Student: This site looks awkward for a small binder. It offers tyrosine rings and a leucine, which favor greasy contact, but charged side chains and a loop with exposed backbone sit right beside them, and those want polar partners. The target is a polymerase beta nucleotidyltransferase domain-containing protein from Prevotellaceae, and the binder is an 83-residue minibinder.
Target sequence: MAEFGIEDEYMEELLDILRQLPEIEQAVVYGSRARGDYHRTSDIDLLLYGEKLTDEVVSTLRTKLYYSRIPYLFDLNIFDNLTNPTFINNVKRDGKVLYSR
Starting binder sequence: MTLDEAVKKLVEVAEEKGKIRIIKAQLEFFPNIEDMKGKLNLYFVKGGVDYDEVEAFIEEMLEDPELYQEFRKRVIAELKKLQ

The two are predicted to dock like this:
């Protein structure tokens, strides 16, 4: 399945990585991948949710993605760190759940 | 792309995108083209190389692992100089 323009092989690897980090309860795609107006090399914008989610967990996720075979760059944000209301409203409008624990 | 052109391009991408350390580390981590080809495709296309040209060069390295090893070693050496 090529959901969000991510080939099934790489989606499976991404989901496996996310499952390794139980502090990540949900991952939401936003930006061009969620709207459908992405280019082949567009970054994957992920908003991460979790009561125990920390910057340290996100740093671990970033490292796992760097040493994966996934051929995309990721823009990773923690929902609880967001303060810009326009950005938050855009995610509420366009965001699509990629992963739920 | 020729080998010389490909080495120069990836080094340029690494410098321009501020990814010298991570691209070097990825090349060191992935000694086989099969595991690195997706990231190389990404980096070359972000560097402005035509899709068909990138695919052709990656296919050459898939068919000739020694070409990949030479490419890999040269890029690692150039990036080490820039760290």
């Amino acid at each position: 399945m090529a959901e969000f323009g991510i080939e099934d092989e790489y989606m499976e690897e991404l989901l496996d990585i996310l499952r390794q980090l139980p502090e990540i309860e949900q991952a939401v795609v936003y930006g061009s991948r969620a709207r459908g107006d992405y280019h082949r090399t567009s970054d994957i914008d992920l908003l991460l949710y979790g009561e125990k989610l920390t910057d340290e967990v996100v740093s671990t996720l970033r490292t796992k993605l760097y040493y994966s075979r996934i051929p995309y760059l990721f823009d990773l944000n923690i929902f609880d760190n967001l303060t810009n209301p326009t950005f938050i409203n855009n995610v509420k409008r366009d965001g699509k759940v990629l992963y739920s624990r | 792309m020729t080998l010389d052109e490909a080495v120069k391009k990836l080094v340029e991408v690494a410098e321009e995108k501020g990814k010298i350390r991570i691209i070097k580390a990825q090349l060191e981590f992935f000694p086989n083209i099969e595991d690195m080809k997706g990231k190389l495709n990404l980096y070359f296309v972000k560097g402005g190389v035509d899709y068909d040209e990138v695919e052709a060069f990656i296919e050459e390295m898939l068919e000739d692992p020694e070409l990949y090893q030479e490419f890999r070693k040269r890029v690692i050496a150039e990036l080490k100089k820039l760290q």
How does the starting design handle that mixture?

Tutor: With two helices, mostly. In the modelled complex, the binder's second helix lays Ile22, Ala25 and Phe29 against the target's Tyr66 and Tyr67. Its third helix covers the target's loops: Lys39 hydrogen-bonds to the backbone of Ser68 and Ile70, Leu42 touches Thr41, Pro71, Tyr72 and Leu73, and Lys46 forms a salt bridge with Asp43. All structures and binding outcomes discussed here are computed predictions, not experimental measurements.

Student: Then take the starting design as the baseline. The first variant carries two edits, p.Phe29Tyr on the second helix and p.Glu63Ala on the fourth. What happens?

Tutor: It is expected to be a stronger binder, so it becomes the baseline. Tyr29 still lies against the target's Tyr67, as Phe29 did, while residue 63 has no lasting target contact before or after. Binder Asp35 also gains a packing contact with the target's Arg69. A tyrosine keeps the aromatic ring and adds a polar group, which may suit a partly exposed site, but the edits came together, so neither can claim the gain.

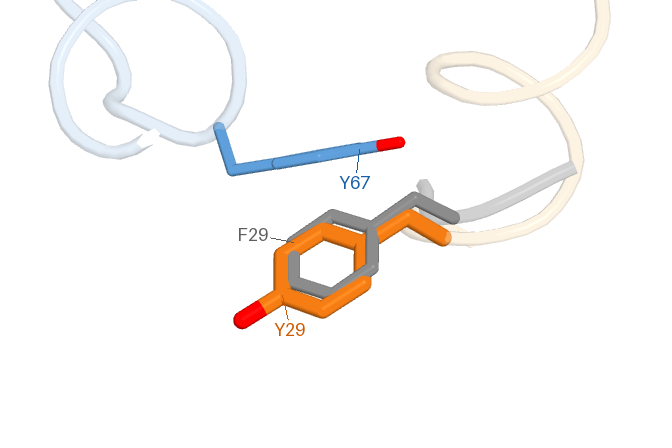
p.Phe29Tyr beside the target's Tyr67, with the old side chain in gray, the new one in orange and the target residue in blue. These views use one predicted model apiece and draw its polar contacts as dashes; only those that persist from model to model count as bonds in the text.

Student: Next, p.Ile22Phe, on the second helix where Ile22 touches the target's Tyr66. Does a ring help there?

Tutor: The predicted effect is strongly negative, and the baseline stays. Ile22 has a defined contact with Tyr66; with Phe22, the model can't settle on a bound arrangement, so there are no new contacts to compare. Phenylalanine is larger than isoleucine, and a likely reading is that this spot lacks room for it.

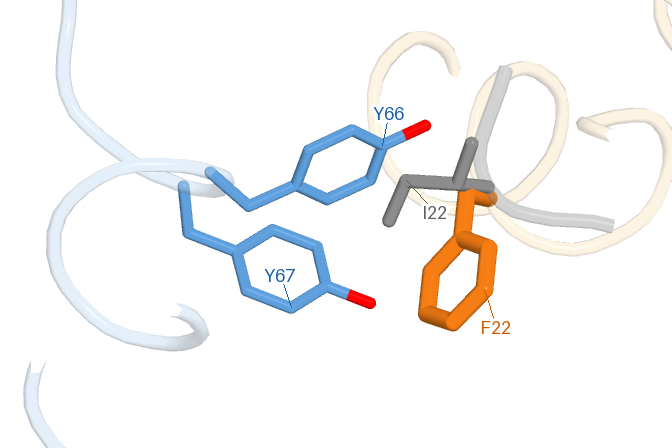
p.Ile22Phe, shown with the target's Tyr66 and Tyr67.

Student: What about p.Gly38Ile, near the start of the third helix? Glycine has almost nothing to offer the target's Pro71.

Tutor: Predicted affinity falls, so the edit is dropped. Ile38 does gain a real contact with Pro71, and Lys39 and Lys46 pick up contacts with Pro71 and Thr41. In exchange, Asp35 loses its contact with Arg69, and both Leu42 and Lys46 lose theirs with Leu73. The added bulk probably shifts its neighbors, costing more than it brings.

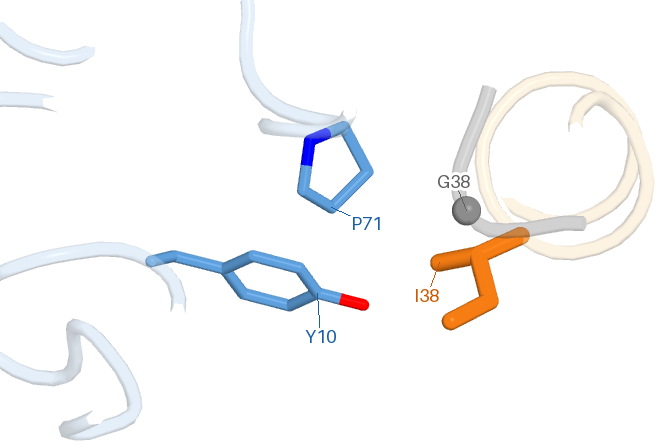
p.Gly38Ile, shown with the target's Tyr10 and Pro71.

Student: And p.Glu60Arg, on the fourth helix? That swaps a negative charge for a positive one.

Tutor: Predicted affinity barely moves, and the baseline is kept. Neither Glu60 nor Arg60 holds a steady contact with the target, so even a reversed charge probably has little to act on.

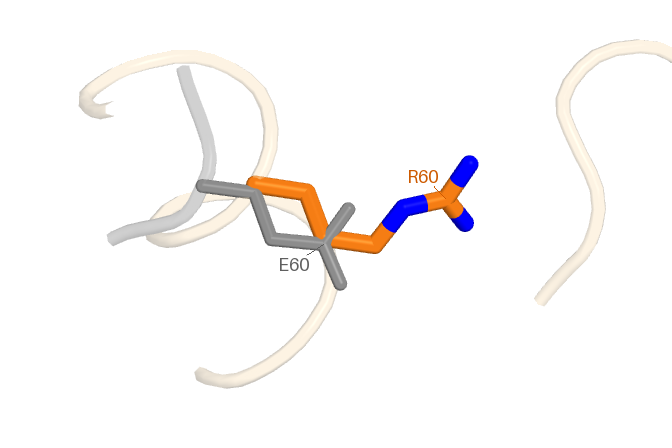
p.Glu60Arg, with no target residue close enough to be drawn.

Student: Back on the second helix, consider p.Ala25Val, a small enlargement facing the target's Tyr67.

Tutor: The modelled interaction gets weaker, and alanine stays. Val25 still touches Tyr67, just as Ala25 does, so the contact list doesn't explain the drop. The extra size may be a poor fit against the ring, but that is only an inference.

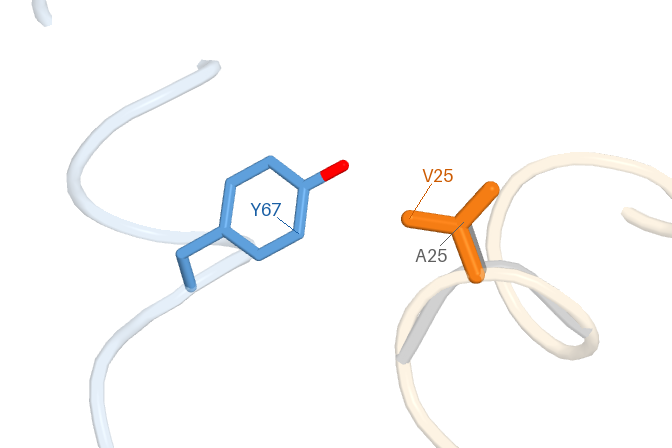
p.Ala25Val, shown with the target's Tyr67.

Student: Now a double variant on that helix: p.Ile22Ala with p.Tyr29Gln. One trims a greasy side chain, the other removes a ring.

Tutor: It is expected to be a much weaker binder, and neither edit is carried forward. In the baseline, Ile22 meets the target's Tyr66 and Tyr29 meets Tyr67; in the variant, no dependable bound pose emerges. Losing greasy surface and an aromatic ring from a tyrosine-lined site plausibly hurts, though the pair can't tell us how to divide the blame.

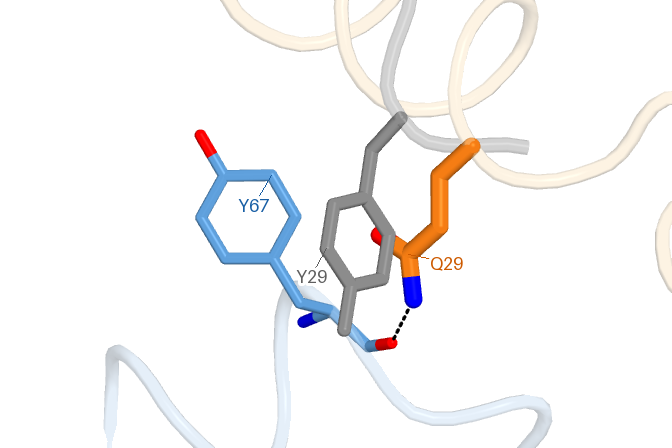
p.Tyr29Gln, shown with the target's Tyr67.

Student: On the third helix, p.Lys39Ile replaces a charged side chain with a greasy one. Lys39 sits over the target's loop, doesn't it?

Tutor: Yes, and predicted affinity drops sharply with the edit, so the lysine stays. In the baseline, Lys39 hydrogen-bonds to the backbone of Leu65, Ser68 and Ile70. Isoleucine's side chain can't form hydrogen bonds, which probably matters here, and the model finds no convincing placement for the variant.

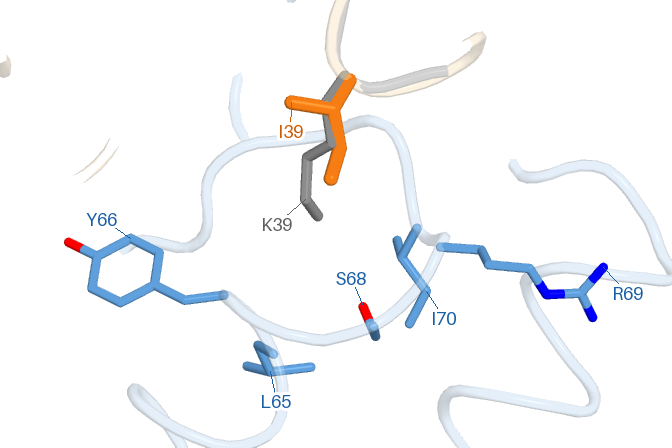
p.Lys39Ile, laid onto the earlier design's pose, with the target's Leu65, Tyr66, Ser68, Arg69 and Ile70.

Student: Suppose the positive charge is kept: p.Lys39Arg, together with p.Leu42Met about one turn along.

Tutor: Predicted affinity is lower, and the baseline holds. Arg39 keeps its hydrogen bonds to the backbone of Ser68 and Ile70 but loses the one to Leu65. Met42 touches the same four residues as Leu42: Thr41, Pro71, Tyr72 and Leu73. The lost bond may contribute, but the edits were made together, so the cause stays open.

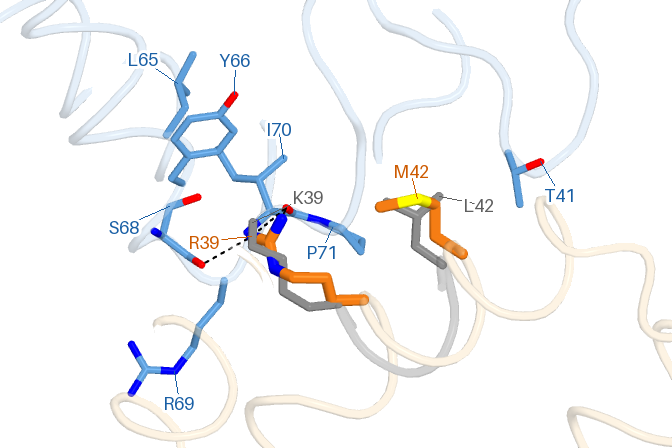
p.Lys39Arg and p.Leu42Met, shown with the target's Thr41, Leu65, Tyr66, Ser68, Arg69, Ile70 and Pro71.

Student: Then p.Lys46Gln, further along the third helix. Glutamine is still polar, but it has no charge.

Tutor: The predicted effect is strongly negative, and Lys46 remains. That lysine forms a salt bridge with the target's Asp43, hydrogen-bonds to the backbone of Thr41 and rests against Leu73. Neutral glutamine can't make the salt bridge, a likely part of the loss, and the variant yields no reliable pose.

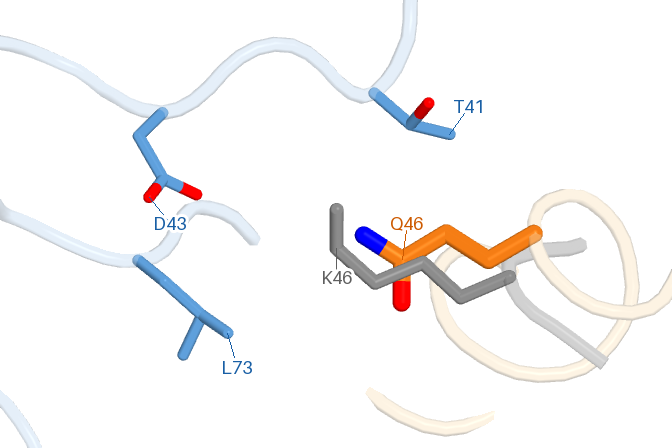
p.Lys46Gln, shown with the target's Thr41, Asp43 and Leu73.

Student: Return to position 39 with p.Lys39Met, a long, flexible side chain without the charge.

Tutor: The modelled interaction gets weaker, so this edit isn't kept either. Met39 touches the target's Pro71, but all three hydrogen bonds to the backbone of Leu65, Ser68 and Ile70 are gone. Elsewhere, Lys46 gains contact with Thr41 while Leu42 loses Leu73. Greasy contact apparently doesn't make up for the missing polar group.

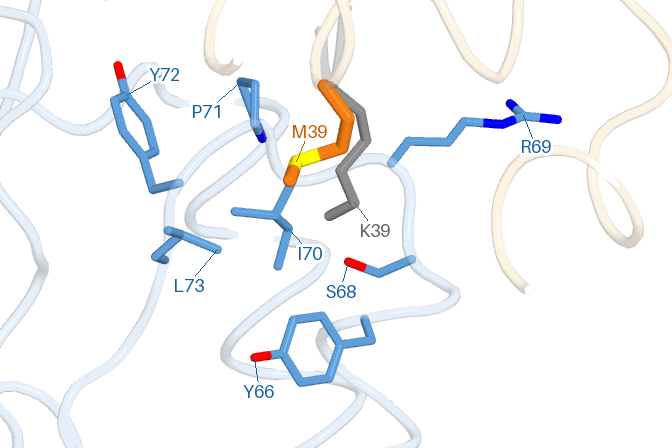
p.Lys39Met, shown with the target's Tyr66, Ser68, Arg69, Ile70, Pro71, Tyr72 and Leu73.

Student: What of p.Leu42Asn? It puts a polar side chain where leucine touches Thr41, Pro71, Tyr72 and Leu73.

Tutor: Predicted affinity rises, and this variant is the new baseline. Asn42 gives up the contacts with Tyr72 and Leu73, keeps those with Thr41 and Pro71, and adds a hydrogen bond to the backbone of Pro71. A polar side chain can satisfy exposed backbone in a way leucine can't, which probably outweighs the lost greasy contact.

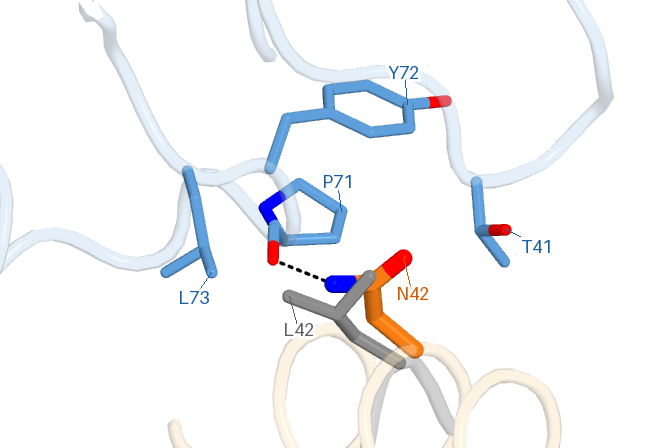
p.Leu42Asn, shown with the target's Thr41, Pro71, Tyr72 and Leu73.

Student: Another pair: p.Phe30Tyr, in the loop after the second helix, and p.Val45Thr, on the third helix against the target's Thr41.

Tutor: This variant is expected to be a far weaker binder, and the baseline stands. Oddly, Tyr30 gains contacts: it keeps Tyr67, adds Ser68 and Arg69, and hydrogen-bonds to the backbone of Tyr67 and Ser68. Thr45 still touches Thr41. The one listed loss is Lys39's hydrogen bond to the backbone of Leu65, which hardly accounts for so large a fall, and the pairing hides which edit is responsible.

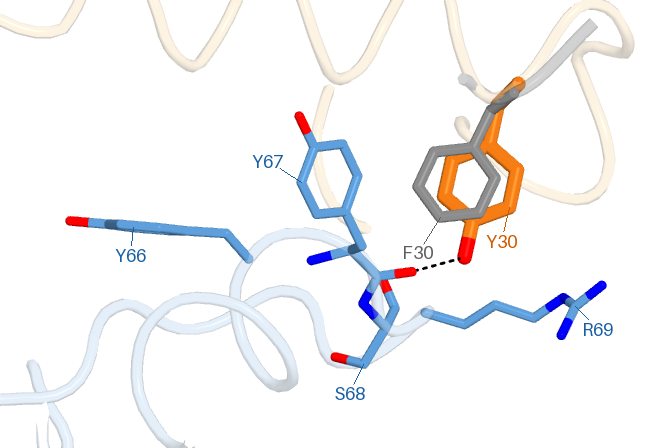
p.Phe30Tyr, shown with the target's Tyr66, Tyr67, Ser68 and Arg69.

Student: Position 39 once more, with p.Lys39Val, which is short and greasy.

Tutor: Predicted affinity falls steeply, and lysine stays. Valine can't replace the side-chain hydrogen bonds to the target's backbone, a probable part of the loss, and the model offers no trustworthy pose. That agrees with the isoleucine and methionine results.

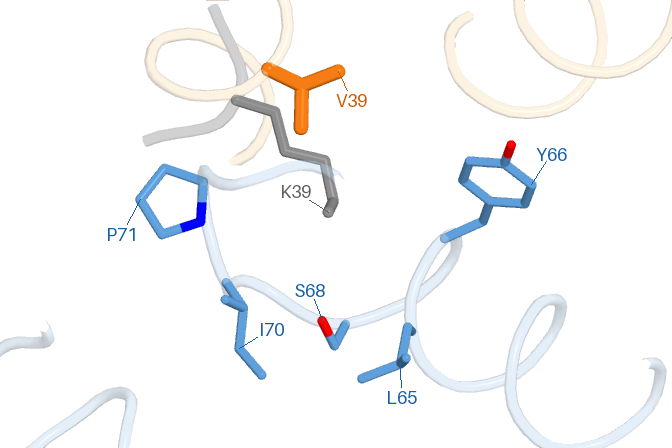
p.Lys39Val, shown with the target's Leu65, Tyr66, Ser68, Ile70 and Pro71.

Student: Now p.Val45Gly by itself. It removes the whole side chain that touches Thr41.

Tutor: Predicted affinity is much higher, and the variant becomes the baseline. Gly45 has only faint contact with the target's Arg40 and Thr41, so the gain probably doesn't come from its own grip. Instead, Asn42 now reaches Tyr72, and the backbone of Val49 hydrogen-bonds to Arg40. Perhaps less bulk lets the neighbors sit better, but that is an inference.

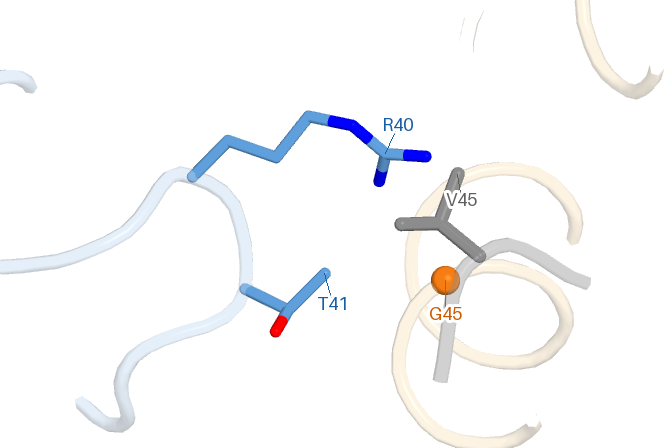
p.Val45Gly, shown with the target's Arg40 and Thr41.

Student: On the fourth helix, p.Tyr51Trp trades one aromatic for a larger one beside the target's Arg40.

Tutor: The predicted strength is about level, so Tyr51 is retained. Trp51 keeps the contact with Arg40 and adds Thr41, while Val49's backbone hydrogen bond to Arg40 disappears. The gain and the loss may roughly cancel.

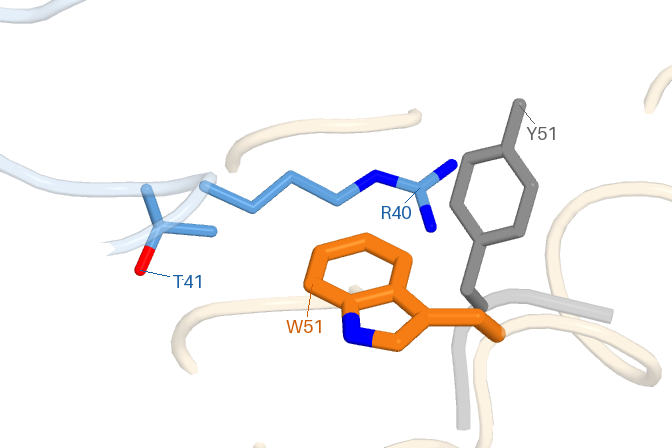
p.Tyr51Trp, shown with the target's Arg40 and Thr41.

Student: And p.Lys19Leu, near the start of the second helix?

Tutor: No real change is predicted, and the baseline is unchanged. Lys19 hydrogen-bonds to the target's Tyr66; Leu19 gives that up and rests against Leu73 instead. A polar contact seems to have been traded for a greasy one of similar worth.

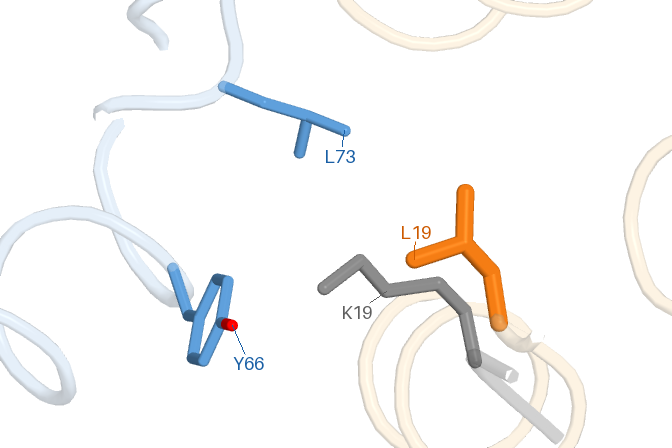
p.Lys19Leu, shown with the target's Tyr66 and Leu73.

Student: So which design comes out best overall?

Tutor: The one carrying p.Phe29Tyr, p.Glu63Ala, p.Leu42Asn and p.Val45Gly. It is expected to be a much stronger binder than the starting design, and its modelled interface is a confident one.
Best design sequence: MTLDEAVKKLVEVAEEKGKIRIIKAQLEYFPNIEDMKGKLNNYFGKGGVDYDEVEAFIEEMLADPELYQEFRKRVIAELKKLQ

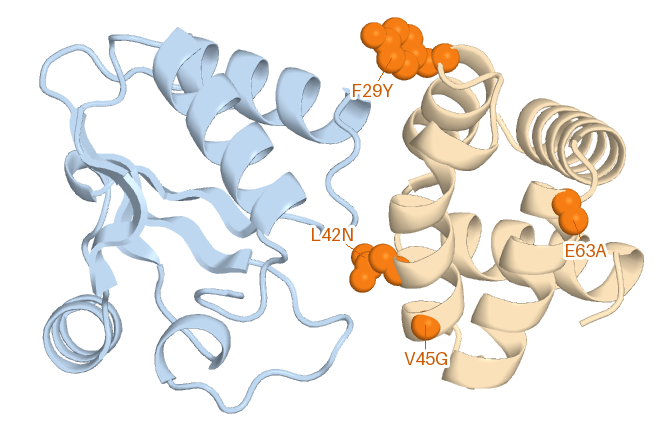
The whole complex, with the target in pale blue, the binder in pale orange and the side chains that differ from the start as orange spheres.

Student: What, then, does this target want from a binder?

Tutor: The predictions favor a greasy second helix and a polar third one. Against Tyr66 and Tyr67, they favor isoleucine at 22, small alanine at 25 and an aromatic at 29, though the evidence at 29 comes only from paired edits. Over the loops, lysine at 39 is preferred to every replacement tried: the greasy ones lose its hydrogen bonds to backbone, and arginine was tested only alongside another edit. Lysine at 46 suits Asp43 and the backbone of Thr41, and asparagine at 42 suits the backbone of Pro71. Glycine is favored at 38 and 45, where bulk appears costly. Positions 19 and 51 tolerate the swaps tried, and 60 matters little. What to avoid is extra size at 22, 25 or 38, and loss of the charge at 39 or 46. Phe30 is best left alone for now, since its only test was tied to a second edit.